# Nanobody substitutions at the FucU interface

The target was the fucose operon protein FucU from Pseudomonadota.

Target sequence: MLRNIDPLLGPELLSVLRAMGHGEDIAIVDRNYPAMSAGPQLIRQDAADGPRVLDAILSVLPLDKGAQTVTRMEVRDKPAEILPVMSDFISVAKAHAPHLEVDSLPPTEFKERASKAVAIVVTGETRVYGNMLIRKGTLPV

Starting nanobody, numbered sequentially along its chain: QLQLVESGGGLVQAGGSMRLSCAASRNFNINFMGWHRQAPGKQRELVAKIILNYISYADSVKGRFTISRDNTKNTVYLQMNSLKVEDTAVYYCAASESGSIELYWGQGTQVTVSS

Folding the sequences together gives this model.
Amino acid sequence: MLRNIDPLLGPELLSVLRAMGHGEDIAIVDRNYPAMSAGPQLIRQDAADGPRVLDAILSVLPLDKGAQTVTRMEVRDKPAEILPVMSDFISVAKAHAPHLEVDSLPPTEFKERASKAVAIVVTGETRVYGNMLIRKGTLPV
Amino acid sequence: QLQLVESGGGLVQAGGSMRLSCAASRNFNINFMGWHRQAPGKQRELVAKIILNYISYADSVKGRFTISRDNTKNTVYLQMNSLKVEDTAVYYCAASESGSIELYWGQGTQVTVSS
Repeated sequence: MLRNIDPLLGPELLSVLRAMGHGEDIAIVDRNYPAMSAGPQLIRQDAADGPRVLDAILSVLPLDKGAQTVTRMEVRDKPAEILPVMSDFISVAKAHAPHLEVDSLPPTEFKERASKAVAIVVTGETRVYGNMLIRKGTLPV
Repeated sequence: QLQLVESGGGLVQAGGSMRLSCAASRNFNINFMGWHRQAPGKQRELVAKIILNYISYADSVKGRFTISRDNTKNTVYLQMNSLKVEDTAVYYCAASESGSIELYWGQGTQVTVSS
């Protein structure tokens, strides 16, 4: 364990977060997401739900400024529908960045962007569409 | 609409203690509750939070501040001990409920720590 580091941030996840450059993405996905075939490094967090994992990541990872900083997966054919899992993710993100605007992508486009992420973090989240993309920013000087 | 009202702020000498309260206007299923603060000319920063059952703090307040909640009163508390002049800020309560995309904010309460 490390001082001032969320206990959910294990060595594999910390290594990725530390190595990420400005503008690179990490995906946080539900337990049914097709992560094994997606391409990026797979990191498992099976014992925690999605919003808890997001909070742990945002405790150390600065968010980018501008569009596509935090992106949710849309419900298929219902882009404006917000499910409870999405509102949980959005609330966590806004707690870390109060003026954040959350973007969205249809499932196919979301999966395409997630396939280019530095890693995919598979969580224990059981709710469908529990998927989020996070873009790293910079720390203020 | 969920409303949050902070109370308990004021003037305190460095090294002193203060307890802030945040009362919600109704019962709600809470995902997130937290305290942010904003010093003059600075950005609002997260100070302490409860997300689901996990509690955490900003590094600058660890060991000095304690967040807690009383679900029977729909109230969250921030106990602030060993206060420093740099803790001077407007303190805002924030909360979210399951099923909402909105983060609700209180109006803020001033905490002033004198040397």

All structures were computed, and every effect on binding is a prediction rather than a measurement.

## The CDR3 tip and CDR1

The first variant, p.Ser100Asn, replaced a binder CDR3 serine that only grazed target Ser87 and Ser91. Predicted affinity was essentially unchanged, and the starting design remained the baseline. Asparagine made the same faint contacts, so its amide apparently found no useful partner.

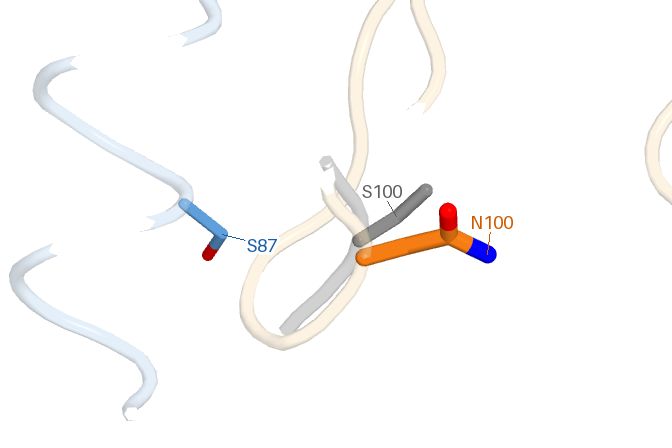
Binder p.Ser100Asn beside target Ser87, with the old side chain in gray, the new one in orange and the target in blue. These views use one predicted model apiece and draw its polar contacts as dashes; the text counts only contacts that most of the models share.

In the same loop, p.Ser98Phe replaced a serine in marginal contact with target Ser87 and Asp88. The substitution was expected to reduce affinity and was not retained. No reliable binding pose emerged, perhaps because a rigid phenyl ring was hard to accommodate beside these polar residues.

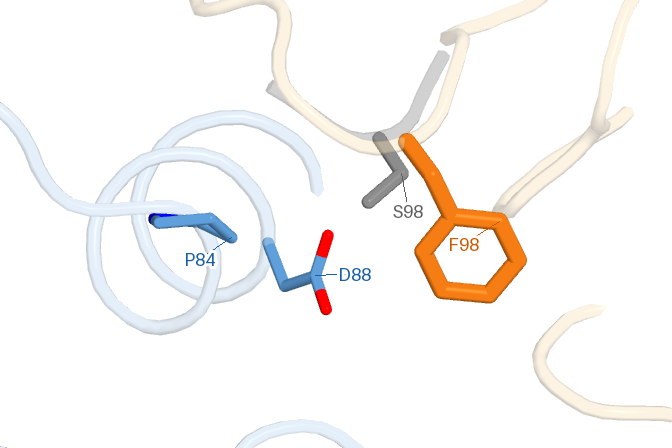
Binder p.Ser98Phe with target Pro84 and Asp88.

In CDR1, p.Asn31Lys altered an asparagine that lay against target Asp88 and hydrogen-bonded to it. The result was a predicted loss, so Asn31 stayed. The complex could not be modelled with confidence. Although lysine complements aspartate in charge, it may have been too long to reproduce the short amide's bonding geometry.

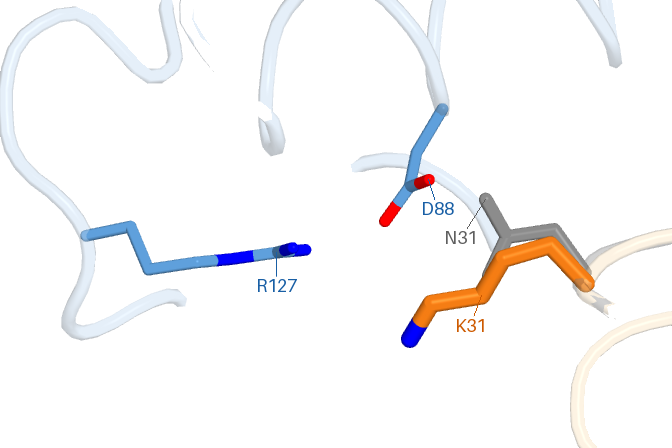
Binder p.Asn31Lys with target Asp88 and Arg127.

## CDR2 and the CDR3 tip

Binder Ile51 in CDR2 rested against target Asp55 and Val92 before p.Ile51Phe was introduced. This variant was expected to enhance affinity and became the baseline. Phenylalanine contacted target Pro51, Asp88 and Val92, suggesting that its broad ring better filled the space between these helical residues.

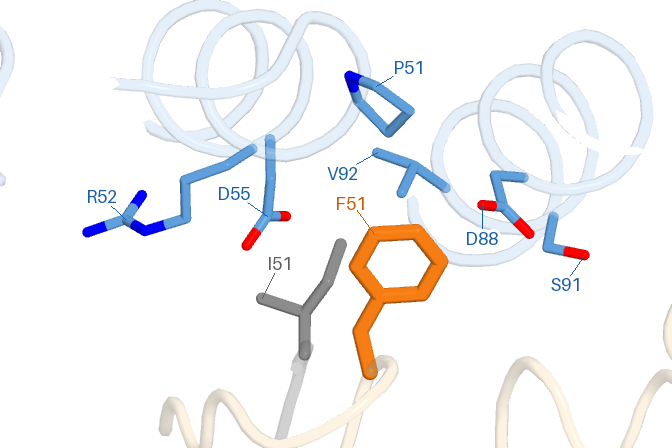
Binder p.Ile51Phe among target Pro51, Asp55, Asp88 and Val92.

Next, p.Phe51Asn exchanged the ring lying on target Pro51, Asp88 and Val92 for a small amide. A large predicted loss followed, and Phe51 was kept. The binder's placement became uncertain, probably because asparagine offered too little surface to cover the target's proline and valine.

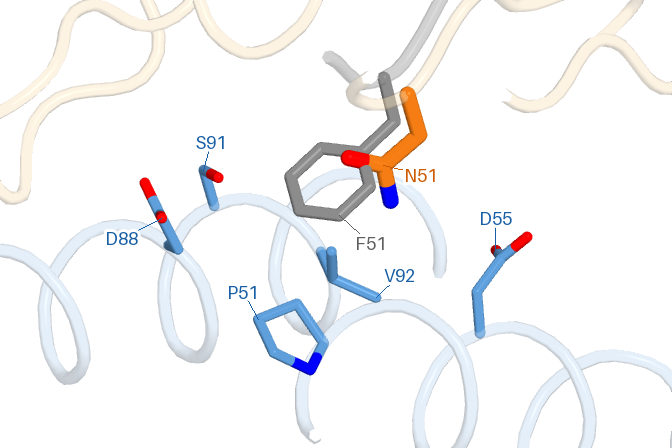
Binder p.Phe51Asn among target Pro51, Asp88 and Val92.

The p.Ser98Met variant changed the CDR3 serine that, in this baseline, just brushed target Ser87. It was expected to reduce affinity and was set aside. With no dependable pose, contacts could not explain the result, although methionine's flexibility suggested that ring rigidity alone had not caused the earlier loss here.

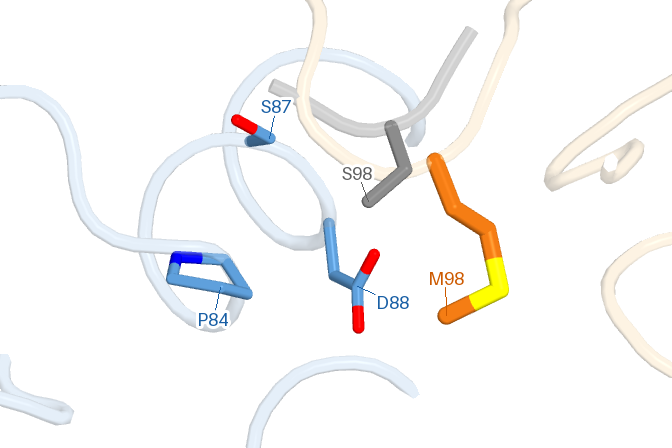
Binder p.Ser98Met with target Pro84, Ser87 and Asp88.

With p.Phe51Asp, a carboxylate took the place of the binder ring that contacted target Pro51, Asp88 and Val92. The predicted loss was large, and the baseline stood. No convincing binding geometry was found. Aspartate probably sacrificed the ring's packing while bringing negative charge close to target Asp55 and Asp88.

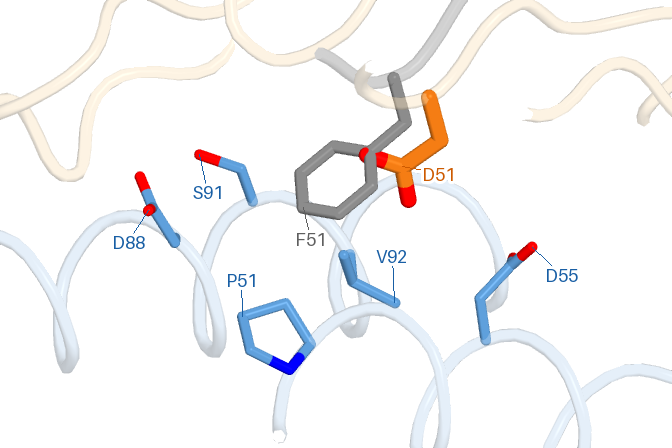
Binder p.Phe51Asp among target Pro51, Asp55, Asp88 and Val92.

The double variant p.Leu52Tyr + p.Ser100Thr changed two lightly engaged binder residues, Leu52 near target Asp88 and Ser100 near target Ser87. Together they gave a predicted gain, and both entered the baseline. Tyr52 lay against target Asp88 and hydrogen-bonded to it, while the Thr100 backbone bonded to target Ser87. Either interaction could have helped, and this variant did not separate them.

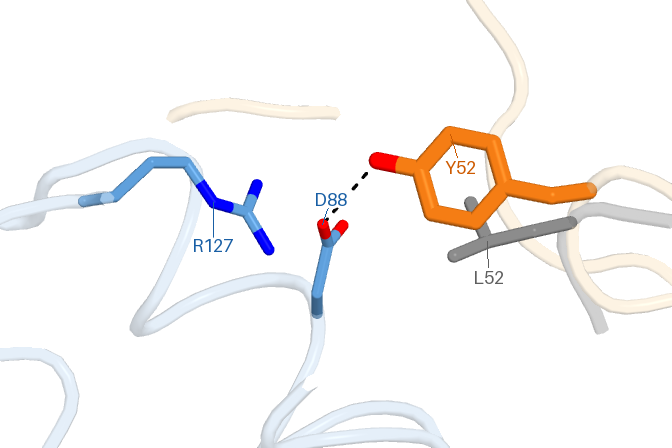
Binder p.Leu52Tyr with target Asp88 and Arg127.

## CDR1 and CDR3 along the target helix

In CDR1, p.Phe32Thr replaced a ring that covered target Ser91 and Ala95. It was expected to reduce affinity sharply and was not carried forward. The binder could no longer be placed reliably. Short and partly polar, threonine probably could not supply the nonpolar contact available on this helix face.

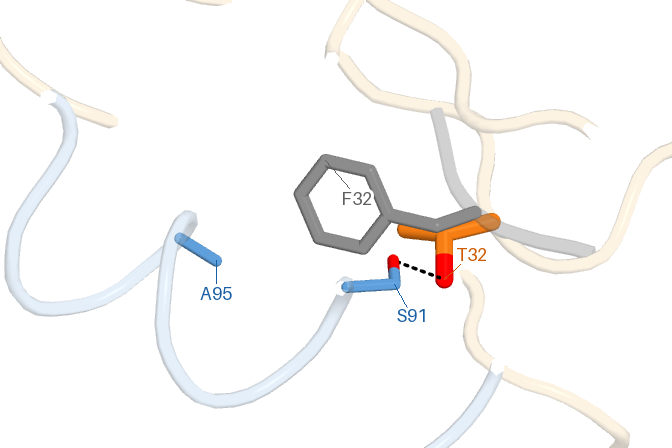
Binder p.Phe32Thr with target Ser91 and Ala95.

The p.Thr100Met substitution lengthened the binder residue whose backbone bonded to target Ser87. This produced a large predicted loss, leaving Thr100 in place. The Met100 backbone bonded to target Ser91 instead, and CDR2 contacts changed too. Binder Phe51 and Tyr52 lost their packing against target Asp88, and Phe51 picked up target Arg52 and Asp55. Binder Tyr54 traded a hydrogen bond to target Asp6 for contact with target Pro7. The long side chain seemed to have shifted the whole binder.

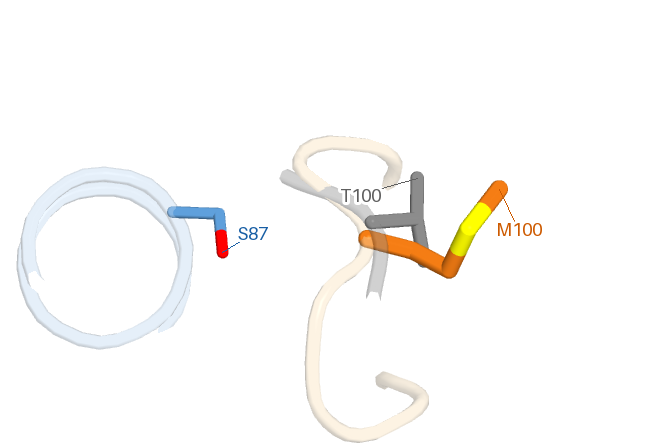
Binder p.Thr100Met near target Ser87, with the previous binder superimposed on the new pose.

Farther along CDR3, p.Leu103Phe replaced a leucine that leaned on target Lys94. A predicted gain made this the new baseline. Phenylalanine kept that contact and also reached target Ala95, plausibly because its flat ring could cover both the lysine's hydrocarbon stem and the alanine's methyl group.

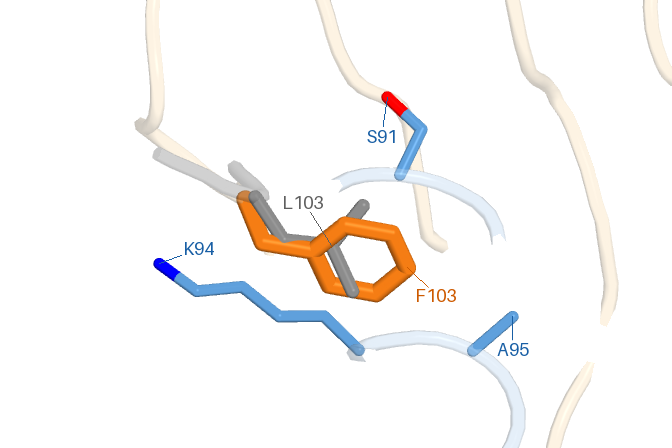
Binder p.Leu103Phe with target Ser91, Lys94 and Ala95.

The reversion p.Thr100Ser removed a methyl group from the residue bonded through its backbone to target Ser87. Affinity was expected to stay about the same, and the baseline kept Thr100. Serine only skimmed target Ser87, and binder Asn31 lost a hydrogen bond to target Ser91. Those bonds appeared dispensable here, pointing to Tyr52 as the likelier source of the earlier paired gain.

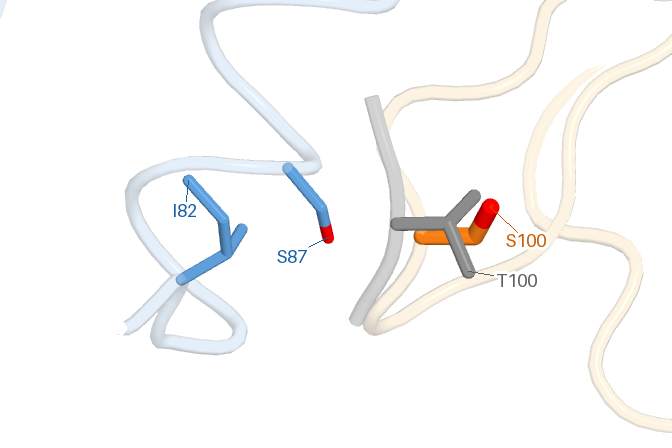
Binder p.Thr100Ser with target Ile82 and Ser87.

Binder Phe32, which by now rested only on target Ala95, was changed by p.Phe32Leu. The substitution was expected to enhance affinity and was adopted. Leucine contacted both Ser91 and Ala95 of the target. Taken with the threonine result, this suggested that the site needed a substantial hydrophobic group but accommodated a branched chain better than a ring.

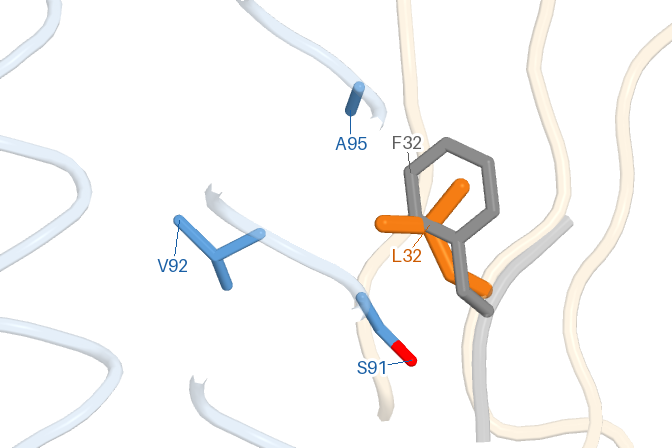
Binder p.Phe32Leu with target Ser91, Val92 and Ala95.

At the base of CDR3, p.Ser96Gly removed a side chain that hydrogen-bonded to target Ser91. The outcome was a predicted gain, and Gly96 joined the baseline. Glycine itself scarcely met the target, but binder Phe103 now reached target Ser91 and binder Asn31 bonded to the backbone of target Ser87. Binder Glu97 and Thr100 lost their backbone bonds to that same Ser87. Extra room or backbone freedom may have let neighboring residues settle more favorably against the helix.

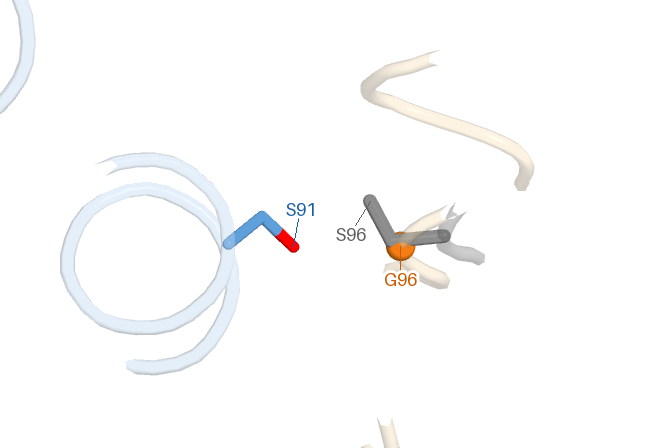
Binder p.Ser96Gly with target Ser91.

## Central and flanking positions across the CDRs

The p.Phe51His + p.Ser98Leu variant altered both the ring on target Pro51, Asp88 and Val92 and a serine at the fringe of target Pro84 and Ser87. No clear change in affinity was predicted, and neither substitution was kept. His51 preserved packing with target Asp88 and Val92 and hydrogen-bonded to the aspartate, while Leu98 lay against target Pro84. Binder Leu46 also reached target Ala95, and binder Thr100 regained its backbone bond to target Ser87. Histidine's ring may have stood in for phenylalanine, although opposing effects of the two substitutions could not be excluded.

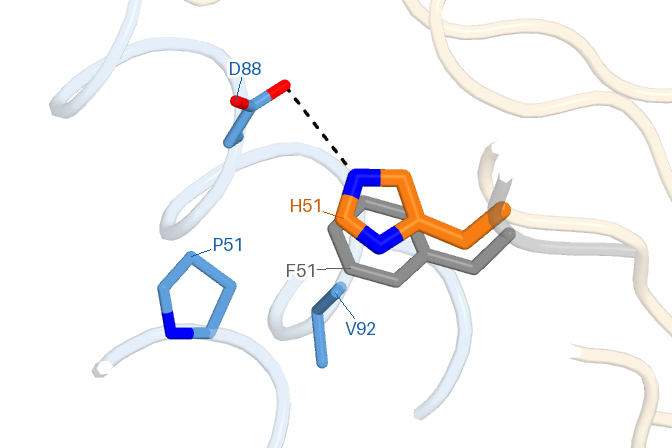
Binder p.Phe51His with target Pro51, Asp88 and Val92.

In p.Ile101Glu, an acidic residue replaced an isoleucine that contacted target Ile82 and Ile90 and bonded through its backbone to target Lys94. The predicted effect was neutral, so Ile101 remained. Glutamate preserved all these contacts, perhaps by packing with its methylene groups while leaving its charge exposed to solvent.

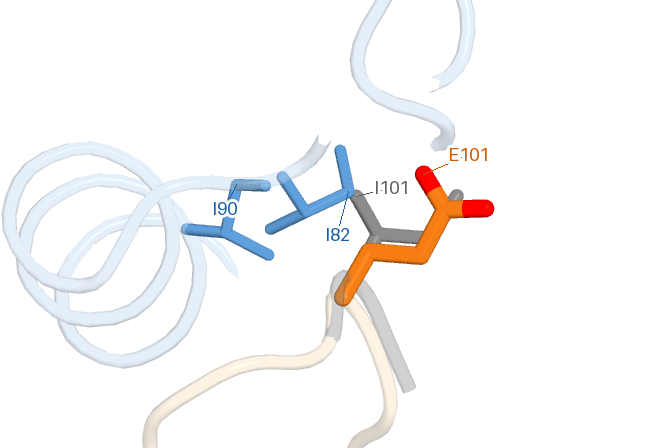
Binder p.Ile101Glu with target Ile82 and Ile90.

The CDR1 substitution p.Ile30Leu involved a residue with no persistent target contact. It brought neither a predicted gain nor a loss and was not adopted. Leucine likewise stayed clear of the target, which probably explained why the different branching mattered little.

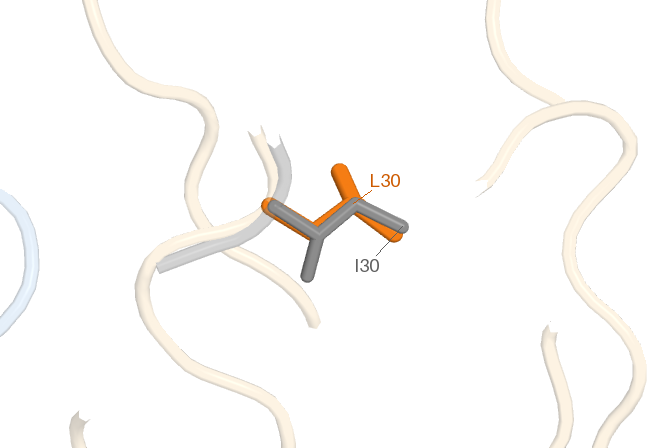
Binder p.Ile30Leu, with no target residue near enough to be drawn.

## The assembled interface

The best design overall carried p.Phe32Leu + p.Ile51Phe + p.Leu52Tyr + p.Ser96Gly + p.Ser100Thr + p.Leu103Phe. It showed a large predicted gain over the starting nanobody, and its interface was modelled with confidence.

Final sequence: QLQLVESGGGLVQAGGSMRLSCAASRNFNINLMGWHRQAPGKQRELVAKIFYNYISYADSVKGRFTISRDNTKNTVYLQMNSLKVEDTAVYYCAAGESGTIEFYWGQGTQVTVSS

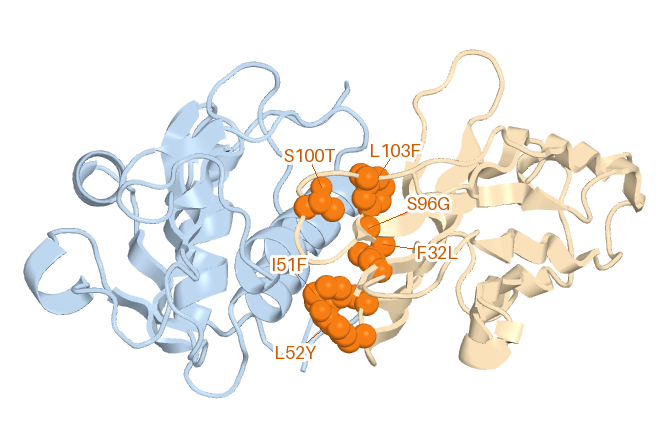
The whole final complex, with the target in pale blue, the binder in pale orange and side chains that differ from the start as orange spheres.

The predictions favored well-fitted hydrophobic side chains along the target helix bearing Ser91, Val92, Lys94 and Ala95. In the binder, this meant leucine at 32, phenylalanine at 103 and an aromatic ring at 51, where phenylalanine also reached target Pro51. Around target Asp88, they favored neutral hydrogen-bond donors, supplied by binder Asn31 and Tyr52. Glycine was preferred to serine at binder position 96, and small polar residues suited position 100.

Other modelled contacts were never varied, so their importance remained untested. These included a salt bridge from binder Lys49 to target Asp55, a hydrogen bond from binder His36 to the target Ala95 backbone, and packing of binder Tyr54 and Trp105 against target Arg52 and Pro98, respectively.

In the binder, the predictions disfavored short polar or acidic residues at 51, threonine at 32, lysine at 31, methionine at 100, and phenylalanine or methionine at 98. Positions 30 and 101 tolerated the substitutions tried. Overall, predicted affinity appeared to depend more on how side chains fitted the helix than on added bulk, charge or hydrogen bonds alone.